Designing a nanobody against a DNA repair methyltransferase

A reactive cysteine sits at the edge of the site we are studying. It belongs to methylated-DNA--[protein]-cysteine S-methyltransferase from Lacticaseibacillus, an enzyme that repairs DNA by taking a stray methyl group onto itself. Our binder is a 114-residue nanobody, numbered sequentially rather than by an antibody scheme.

Target: MSYQYEFVDTNMGRFLLMSRADRLVYVGGPQSQLEDAREMLHLTDDAQFEANALAPGLVASFRTLLTGETTPMDPCLYAVHGTDFQQTVYEQLRAVPFGETRTYSQLAEAIGRPNSVRAVAHAVAQNPLLIVQPCHRIVPKAGGIGQYSGGRDLKRKLLDFEAGKCVDLPM

Starting binder: QVQLVESGGGLVQAEGSLRLSCLVSGDIFFNSNLGWYRQAPGKQREFVARIRPDGSTRYADSVRGRFTISKDNSKKTLYLQMGSLQPEDTAVYYCRLFSSFGYWGQGTQVTVSS

Structure prediction before any mutation:
């Protein structure tokens, strides 16, 4: 299997983007490495990686998500790895609009599994496509920002950005 | 809130051994792939080893046969046993939780003198 990847610098940090067959399959937050993608996608040892080989349209489409554009990425531009349960969670995750948040319990209720909040939280934590699938919009009921892959700073920056706040968080 | 706290680094002579520890707060320890990365001066952070909940392991080629990753579920602690250490192993070693967002510890310095 051949995968293309690129490190993309943005005002929210450096992201690792990975594609297969001209569709994004992985977006990792700051300080992500190829081995993170290998683990998250369950890639075999013989997977081959081509640096700086993403189609320009994929990078441009990804950058648009960070400009305040509320339109989700065209589904033809990405492919979501995951179990049937994860796919169900990610479908509802993608439905959370820009500038809004949901709790993990609300997400569990939305998929018809209100007693599976821990399993839902685990699936959200395994999201292979940061930003494209907006897991930063899922927060704990107690009003904190919760656990997130890009560090607490990235999730805070994204939520503040979407709420129209000035983003200036210490690292 | 999840925290990853590394310890066990230090100065060691070539061919020596060290064991690193990473204490993981919270029950996420049990269902997560856990691992170690390292960053030498002037280089990018690189993968060292990881262990899955089922106990399966994976190692970078540069450390295979010299390093052993393990965990103790009762103590929520991840370990890296490092043997046959060489100056090239000098780095800050980071504990890693392999989730979509992941979490890093603050790192522990390992210095191998020739």
């Amino acid at each position: 299997m051949s995968y293309q990847y690129e490190f993309v610098d943005t005002n929210m940090g450096r992201f690792l983007l990975m594609s297969r067959a001209d569709r994004l399959v992985y977006v990792g937050g700051p300080q992500s490495q190829l081995e993170d993608a290998r683990e998250m996608l369950h890639l075999t040892d013989d997977a081959q990686f081509e640096a700086n080989a993403l189609a320009p349209g994929l990078v441009a489409s990804f950058r648009t998500l960070l400009t305040g554009e509320t339109t989700p990425m065209d589904p033809c531009l990405y492919a979501v790895h995951g179990t049937d349960f994860q796919q169900t969670v990610y479908e509802q995750l993608r439905a959370v609009p820009f500038g809004e948040t949901r709790t993990y319990s609300q997400l569990a209720e939305a998929i018809g599994r209100p007693n599976s909040v821990r399993a839902v939280a685990h699936a959200v934590a395994q999201n292979p496509l940061l930003i494209v699938q907006p897991c930063h919009r899922i927060v704990p009921k107690a009003g904190g920002i919760g656990q997130y892959s890009g560090g607490r700073d990235l999730k805070r920056k994204l939520l503040d950005f979407e709420a129209g706040k000035c983003v200036d968080l210490p690292m | 809130q999840v925290q990853l706290v590394e310890s066990g680094g230090g100065l060691v002579q070539a061919e020596g051994s060290l064991r690193l520890s990473c204490l993981v707060s919270g029950d996420i320890f049990f269902n997560s792939n856990l691992g170690w990365y390292r960053q030498a001066p002037g280089k990018q952070r690189e993968f060292v080893a990881r262990i899955r909940p089922d106990g399966s392991t994976r190692y970078a080629d540069s450390v295979r046969g010299r390093f052993t990753i393990s965990k103790d579920n009762s103590k929520k602690t991840l370990y890296l046993q490092m043997g046959s250490l060489q100056p090239e192993d000098t780095a800050v070693y980071y504990c890693r939780l392999f989730s979509s967002f992941g979490y890093w510890g603050q790192g522990t310095q390992v210095t191998v003198s020739s």

Nothing here is measured: every structure is computed, and every change in binding is a model's estimate. Each round mutates the baseline, the best design so far.

1. The binder's Asn31, in CDR1, only grazes the target's His122. Does binding survive N31H intact? Prediction: no, it weakens. The model cannot place the variant reliably, and so faint an original contact does little to explain why.

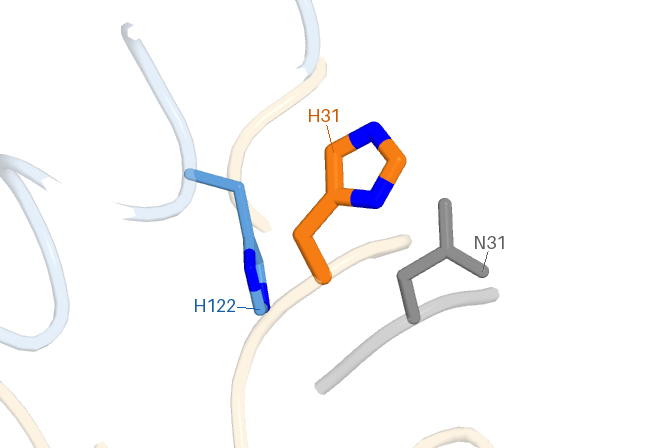
N31H beside the target's His122, with the old side chain gray, the new one orange and target residues blue. Dashes in these pictures mark polar contacts in a single prediction; the description keeps to bonds found in a majority of the models.

2. Besides Asn31 near the target's His122, consider two CDR3 residues: Ser100 hydrogen-bonds to the target backbone at Val124, Ala125 and Asn127, and Gly102 brushes Ser149. Is N31F+S100D+G102K likely to make the binder stickier? Prediction: no, likely less sticky. No dependable pose emerges. Aspartate may sit poorly against backbone carbonyls, but any of the three could be responsible.

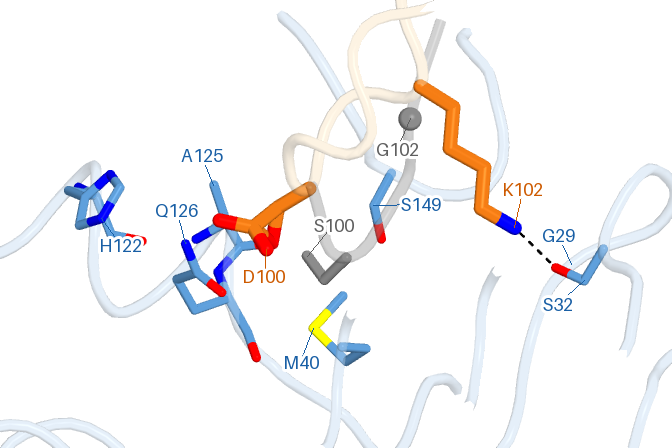
S100D and G102K, with target residues including Ala125, Gln126 and Ser149.

3. In CDR2, Arg50 forms a salt bridge with the target's Glu39. In CDR3, Phe101 rests against Leu130, Cys135, Tyr148 and Ser149, while Tyr103 skims Gln147. Does R50K+F101Y+Y103F lose or gain affinity? Prediction: it loses affinity. The docking becomes uncertain, so even conservative mutations can be costly together, perhaps through lysine's shorter reach or the added hydroxyl at 101.

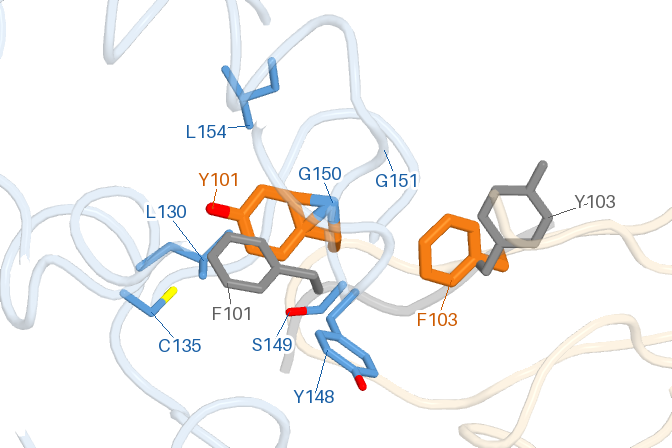
F101Y and Y103F near the target's Leu130, Cys135 and Tyr148.

4. Ser99, in CDR3, lies against the target's Ala125. How does S99V compare with the baseline in affinity? Prediction: it outperforms the baseline, and we carry it forward. Valine keeps the same partner, and a small nonpolar side chain probably suits alanine's methyl group better than a hydroxyl does.

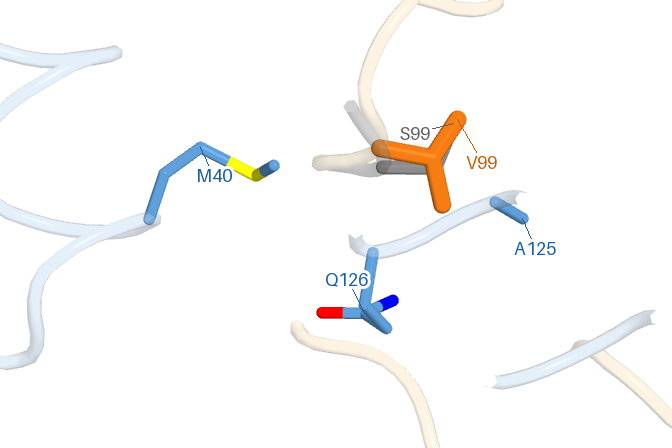
S99V with the target's Met40, Ala125 and Gln126.

5. With Val99 in place, the binder's Asn31 packs against the target's His122 and hydrogen-bonds to it through the backbone. Does N31H now raise, lower or preserve binding? Prediction: it roughly preserves it, and the baseline stands. Histidine keeps the packing without the hydrogen bond. Compare round 1: a mutation's effect can depend on its background.

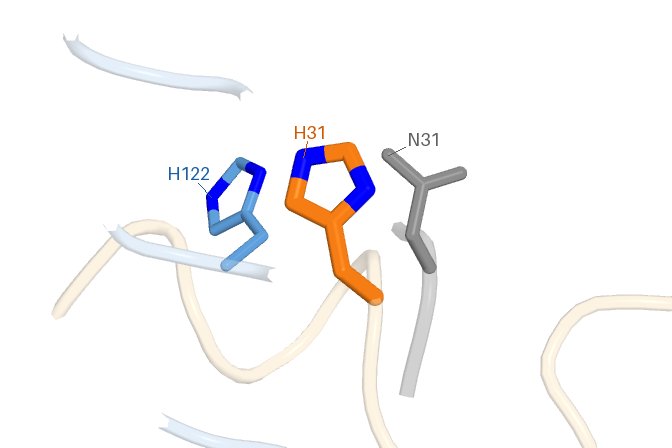
N31H next to the target's His122.

6. The binder's Gly102 lightly touches the target's Gly150 and Gly151. Does binding survive G102V intact? Prediction: no, it weakens sharply. The model finds no convincing placement. This part of CDR3 may lack room for a side chain, or need backbone angles that glycine adopts most easily.

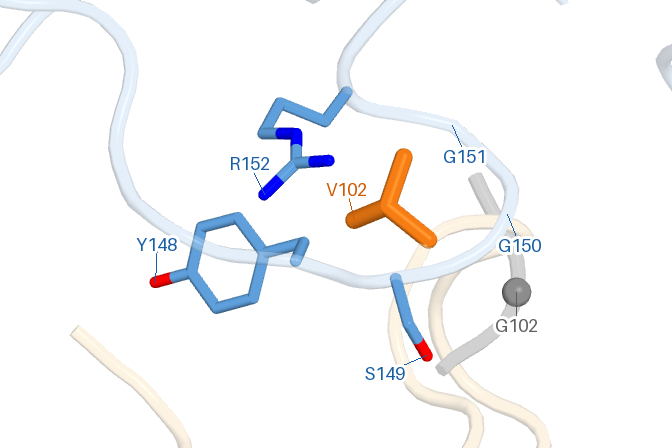
G102V laid onto the baseline's pose, beside the target's Tyr148 to Arg152.

7. In CDR1, Ser32 grazes the target's His122 and Gln126, and Asn33 hydrogen-bonds to Glu39. Is S32T+N33H likely to make the binder stickier? Prediction: yes, likely stickier, and this becomes the baseline. His33 packs against and hydrogen-bonds to both Glu39 and His42, also reaching the Glu39 backbone. The binder's Arg50 gains a salt bridge to Asp45, and its Arg52 a hydrogen bond to the Leu43 backbone. Thr32 only skims His122, so histidine seems the likelier contributor, though neither mutation is tested alone.

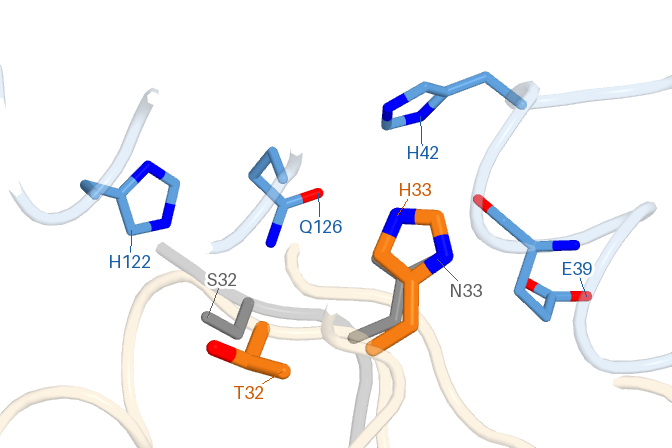
N33H and S32T with the target's Glu39, His42, His122 and Gln126.

8. Asp27, in CDR1, pairs with the target's Arg118, and Ser100 still bonds to the backbone at Val124, Ala125 and Asn127. Does D27S+S100L lose or gain affinity? Prediction: it loses a great deal. Ser27 has no lasting partner. Leu100 packs against Asn127, Leu130 and Cys135, but retains only its main-chain hydrogen bond to Ala125. The added nonpolar contact apparently cannot repay the lost polar ones.

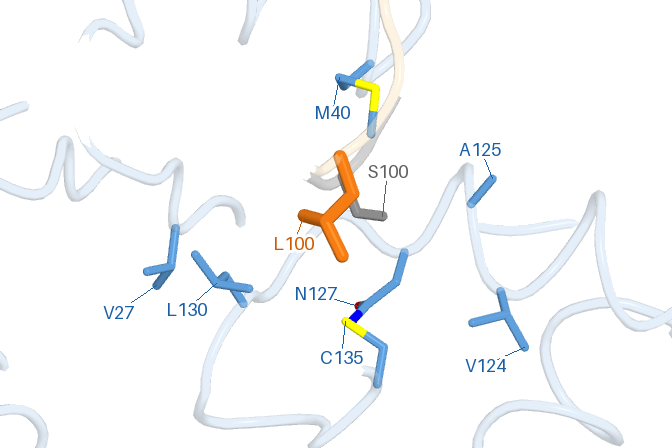
S100L among the target's Val124, Ala125, Asn127, Leu130 and Cys135.

9. The binder's Arg50 forms salt bridges with the target's Glu39 and Asp45, its Arg96 in CDR3 pairs with Asp36, and its Tyr103 leans on Tyr148. How does R50Y+R96E+Y103I compare in affinity? Prediction: it falls far short of the baseline. No trustworthy pose remains. Removing two positive charges and adding a negative one opposite an acidic patch is a plausible cause.

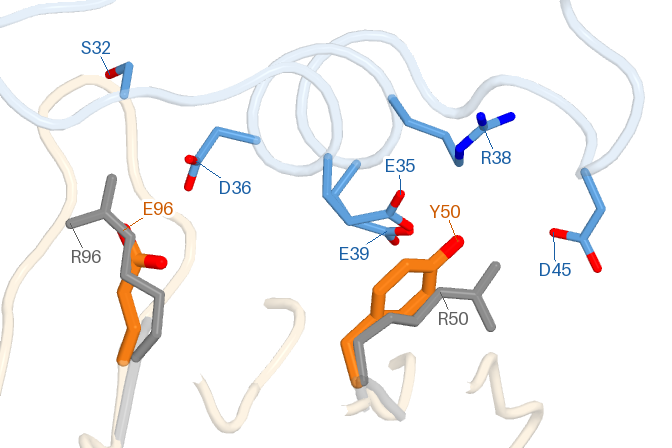
R50Y and R96E laid onto the baseline's pose, facing the target's Asp36, Glu39 and Asp45.

10. The binder's His33 both packs against and hydrogen-bonds to the target's Glu39 and His42. Does H33F raise, lower or preserve binding? Prediction: it lowers it greatly. The complex is no longer modelled with confidence. Phenylalanine offers a ring without hydrogen-bonding atoms, which suggests that polarity matters here.

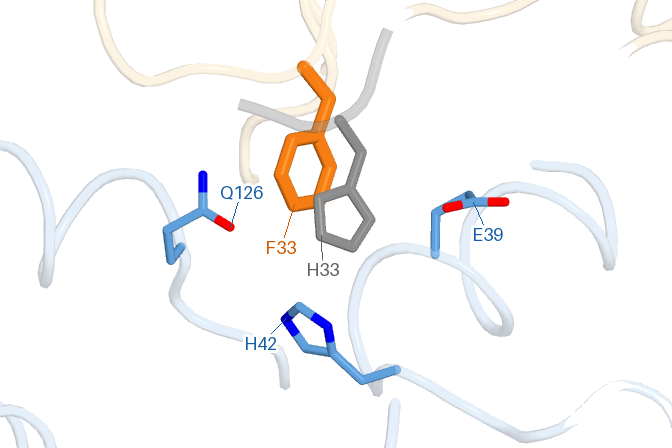
H33F with the target's Glu39, His42 and Gln126.

11. Phe30, in CDR1, has no stable partner, while Asn31 contacts the target's His122 and Val99 its Ala125. Does binding survive F30S+N31I+V99D intact? Prediction: no, it weakens. Ser30 stays unengaged, and Ile31 and Asp99 pack against the same partners, but the backbone hydrogen bond at 31 goes. The binder's His33 also loses its bond to His42, and Ser100 its packing on Asn127. A charge beside alanine may be unwelcome, though we cannot separate the three effects.

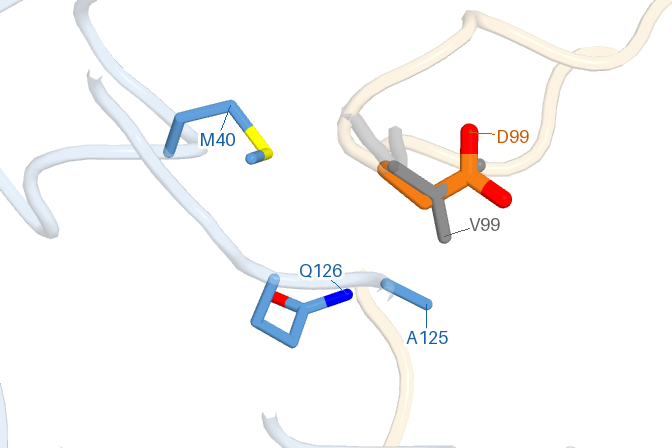
V99D with the target's Met40, Ala125 and Gln126.

12. Return to the binder's Ser100, bonded to the target backbone at Val124, Ala125 and Asn127. Is S100Y likely to make the binder stickier? Prediction: no, likely far less sticky. Tyrosine reaches Leu130 and Cys135 but, like leucine, keeps only the main-chain bond to Ala125. This single mutation suggests that the site wants a small hydroxyl side chain held close to the backbone.

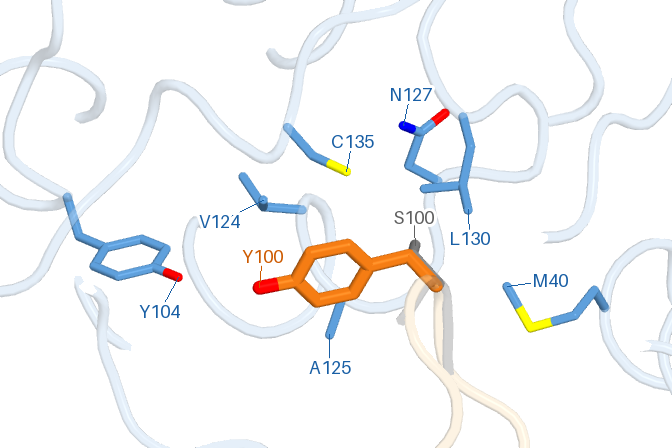
S100Y among the target's Val124, Ala125, Asn127, Leu130 and Cys135.

13. The binder's Val99 sits against the target's Ala125. Does V99H lose or gain affinity? Prediction: it loses heavily. Histidine still touches Ala125, yet the binder's His33 parts from His42 and its Arg50 from Asp45. The larger ring may shift the nanobody enough to disturb contacts elsewhere.

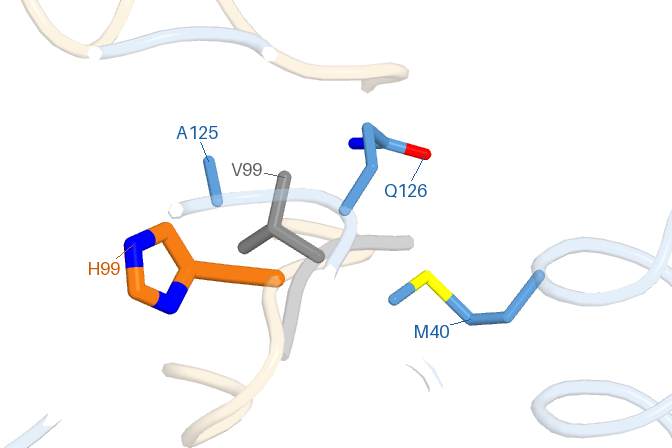
V99H with the target's Met40, Ala125 and Gln126.

14. The binder's Asn31 contacts the target's His122, its Phe101 packs against Leu130, Cys135, His136, Leu154 and Lys155, and its Tyr103 rests on Tyr148. How does N31E+F101I+Y103G compare in affinity? Prediction: it outperforms the baseline and replaces it. Glu31 hydrogen-bonds to His122 and, through the backbone, to Gln126. Ile101 fits against Leu130, Cys135, His136 and Gly151. Gly103 and the framework's Val2 both form main-chain bonds with Ser149, and the binder's Ile28 gains packing on His122 and Tyr148, although Ser100 gives up bonds to Val124 and Ala125 while keeping its main-chain link to the latter. Smaller side chains may let the backbones approach, but the credit belongs to the trio.

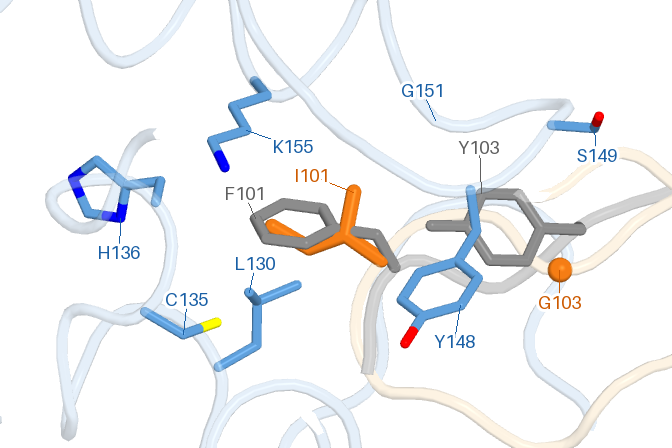
F101I and Y103G with the target's Leu130, Cys135, His136, Tyr148 and Ser149.

15. The binder's Arg96 still forms its salt bridge with the target's Asp36. Does R96T raise, lower or preserve binding? Prediction: it lowers it steeply. The model cannot settle on a pose. Threonine is short and neutral, so the lost charge pair is the likely reason.

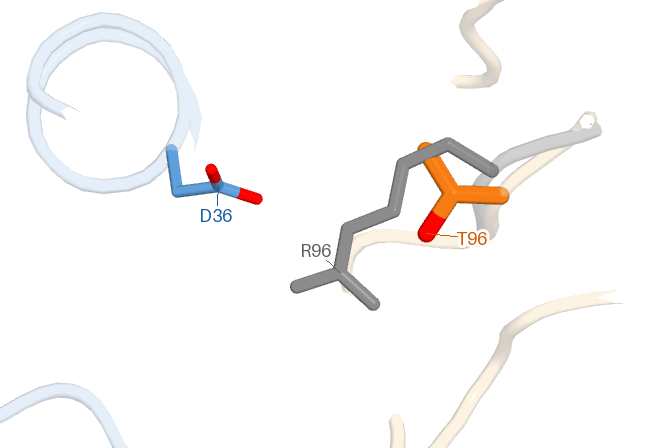
R96T laid onto the baseline's pose, opposite the target's Asp36.

16. The binder's Thr32 brushes the target's Gln126, Arg96 pairs with Asp36, and Phe98 in CDR3 lies across Asp36 and Glu39. Does binding survive T32Q+R96N+F98S intact? Prediction: no, it weakens severely. Again the placement is unreliable. Losing Arg96 could suffice, given round 15, so we learn little about the other two positions.

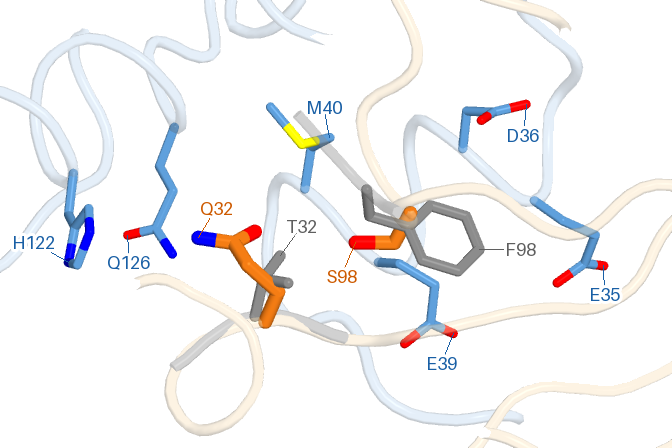
F98S and T32Q laid onto the baseline's pose, near the target's Asp36, Glu39 and Gln126.

17. The binder's Ser100 hydrogen-bonds to the target backbone at Ala125 and Asn127, and its Gly103 to that of Ser149. Is S100V+G103L likely to make the binder stickier? Prediction: no, likely much less sticky. No credible pose appears. Valine lacks the hydroxyl, and leucine may crowd the backbone pairing; either could explain the result.

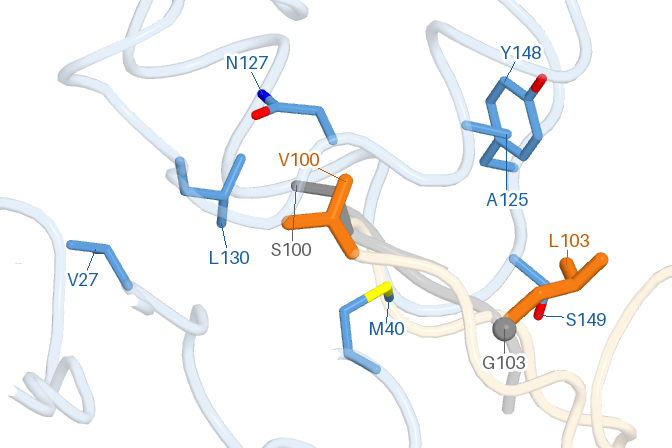
S100V and G103L with target residues including Ala125, Asn127, Tyr148 and Ser149.

The best design is that of round 14, carrying N31E+S32T+N33H+S99V+F101I+Y103G. Its interface is modelled with confidence, and it is predicted to bind far better than the starting nanobody.

Final binder: QVQLVESGGGLVQAEGSLRLSCLVSGDIFFETHLGWYRQAPGKQREFVARIRPDGSTRYADSVRGRFTISKDNSKKTLYLQMGSLQPEDTAVYYCRLFVSIGGWGQGTQVTVSS

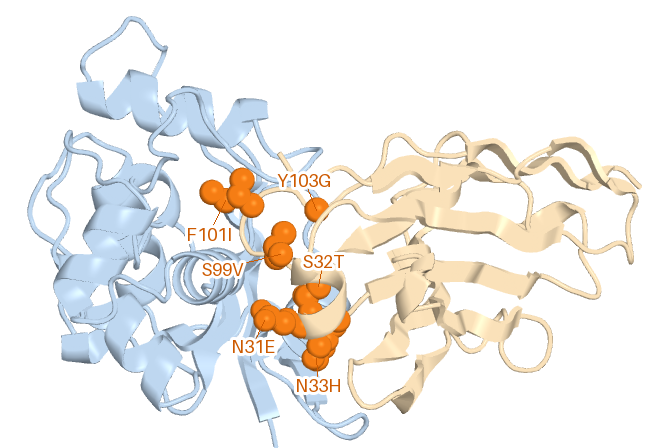
The final complex, with the target pale blue, the binder pale orange and side chains that differ from the start as orange spheres.

So what does this target want? Along its acidic face, Glu35, Asp36, Glu39 and Asp45, the predictions favor positive charge. The binder supplies Arg50, Arg52, Arg58 and Arg96, with the evidence clearest for Arg96. Beside them, binder position 33 does best with a hydrogen-bonding ring that spans the target's Glu39 and His42.

In CDR3, the predictions favor a close fit: a small nonpolar residue at 99 against the target's Ala125, serine at 100 against the backbone around Asn127, and glycine at 102. Isoleucine at 101 near the target's Cys135, glycine at 103 beside Ser149 and glutamate at 31 facing His122 are favored as a set. They argue against removing Arg96, placing a purely nonpolar ring at 33, or adding bulk at 99, 100 or 102, even when it brings new contacts.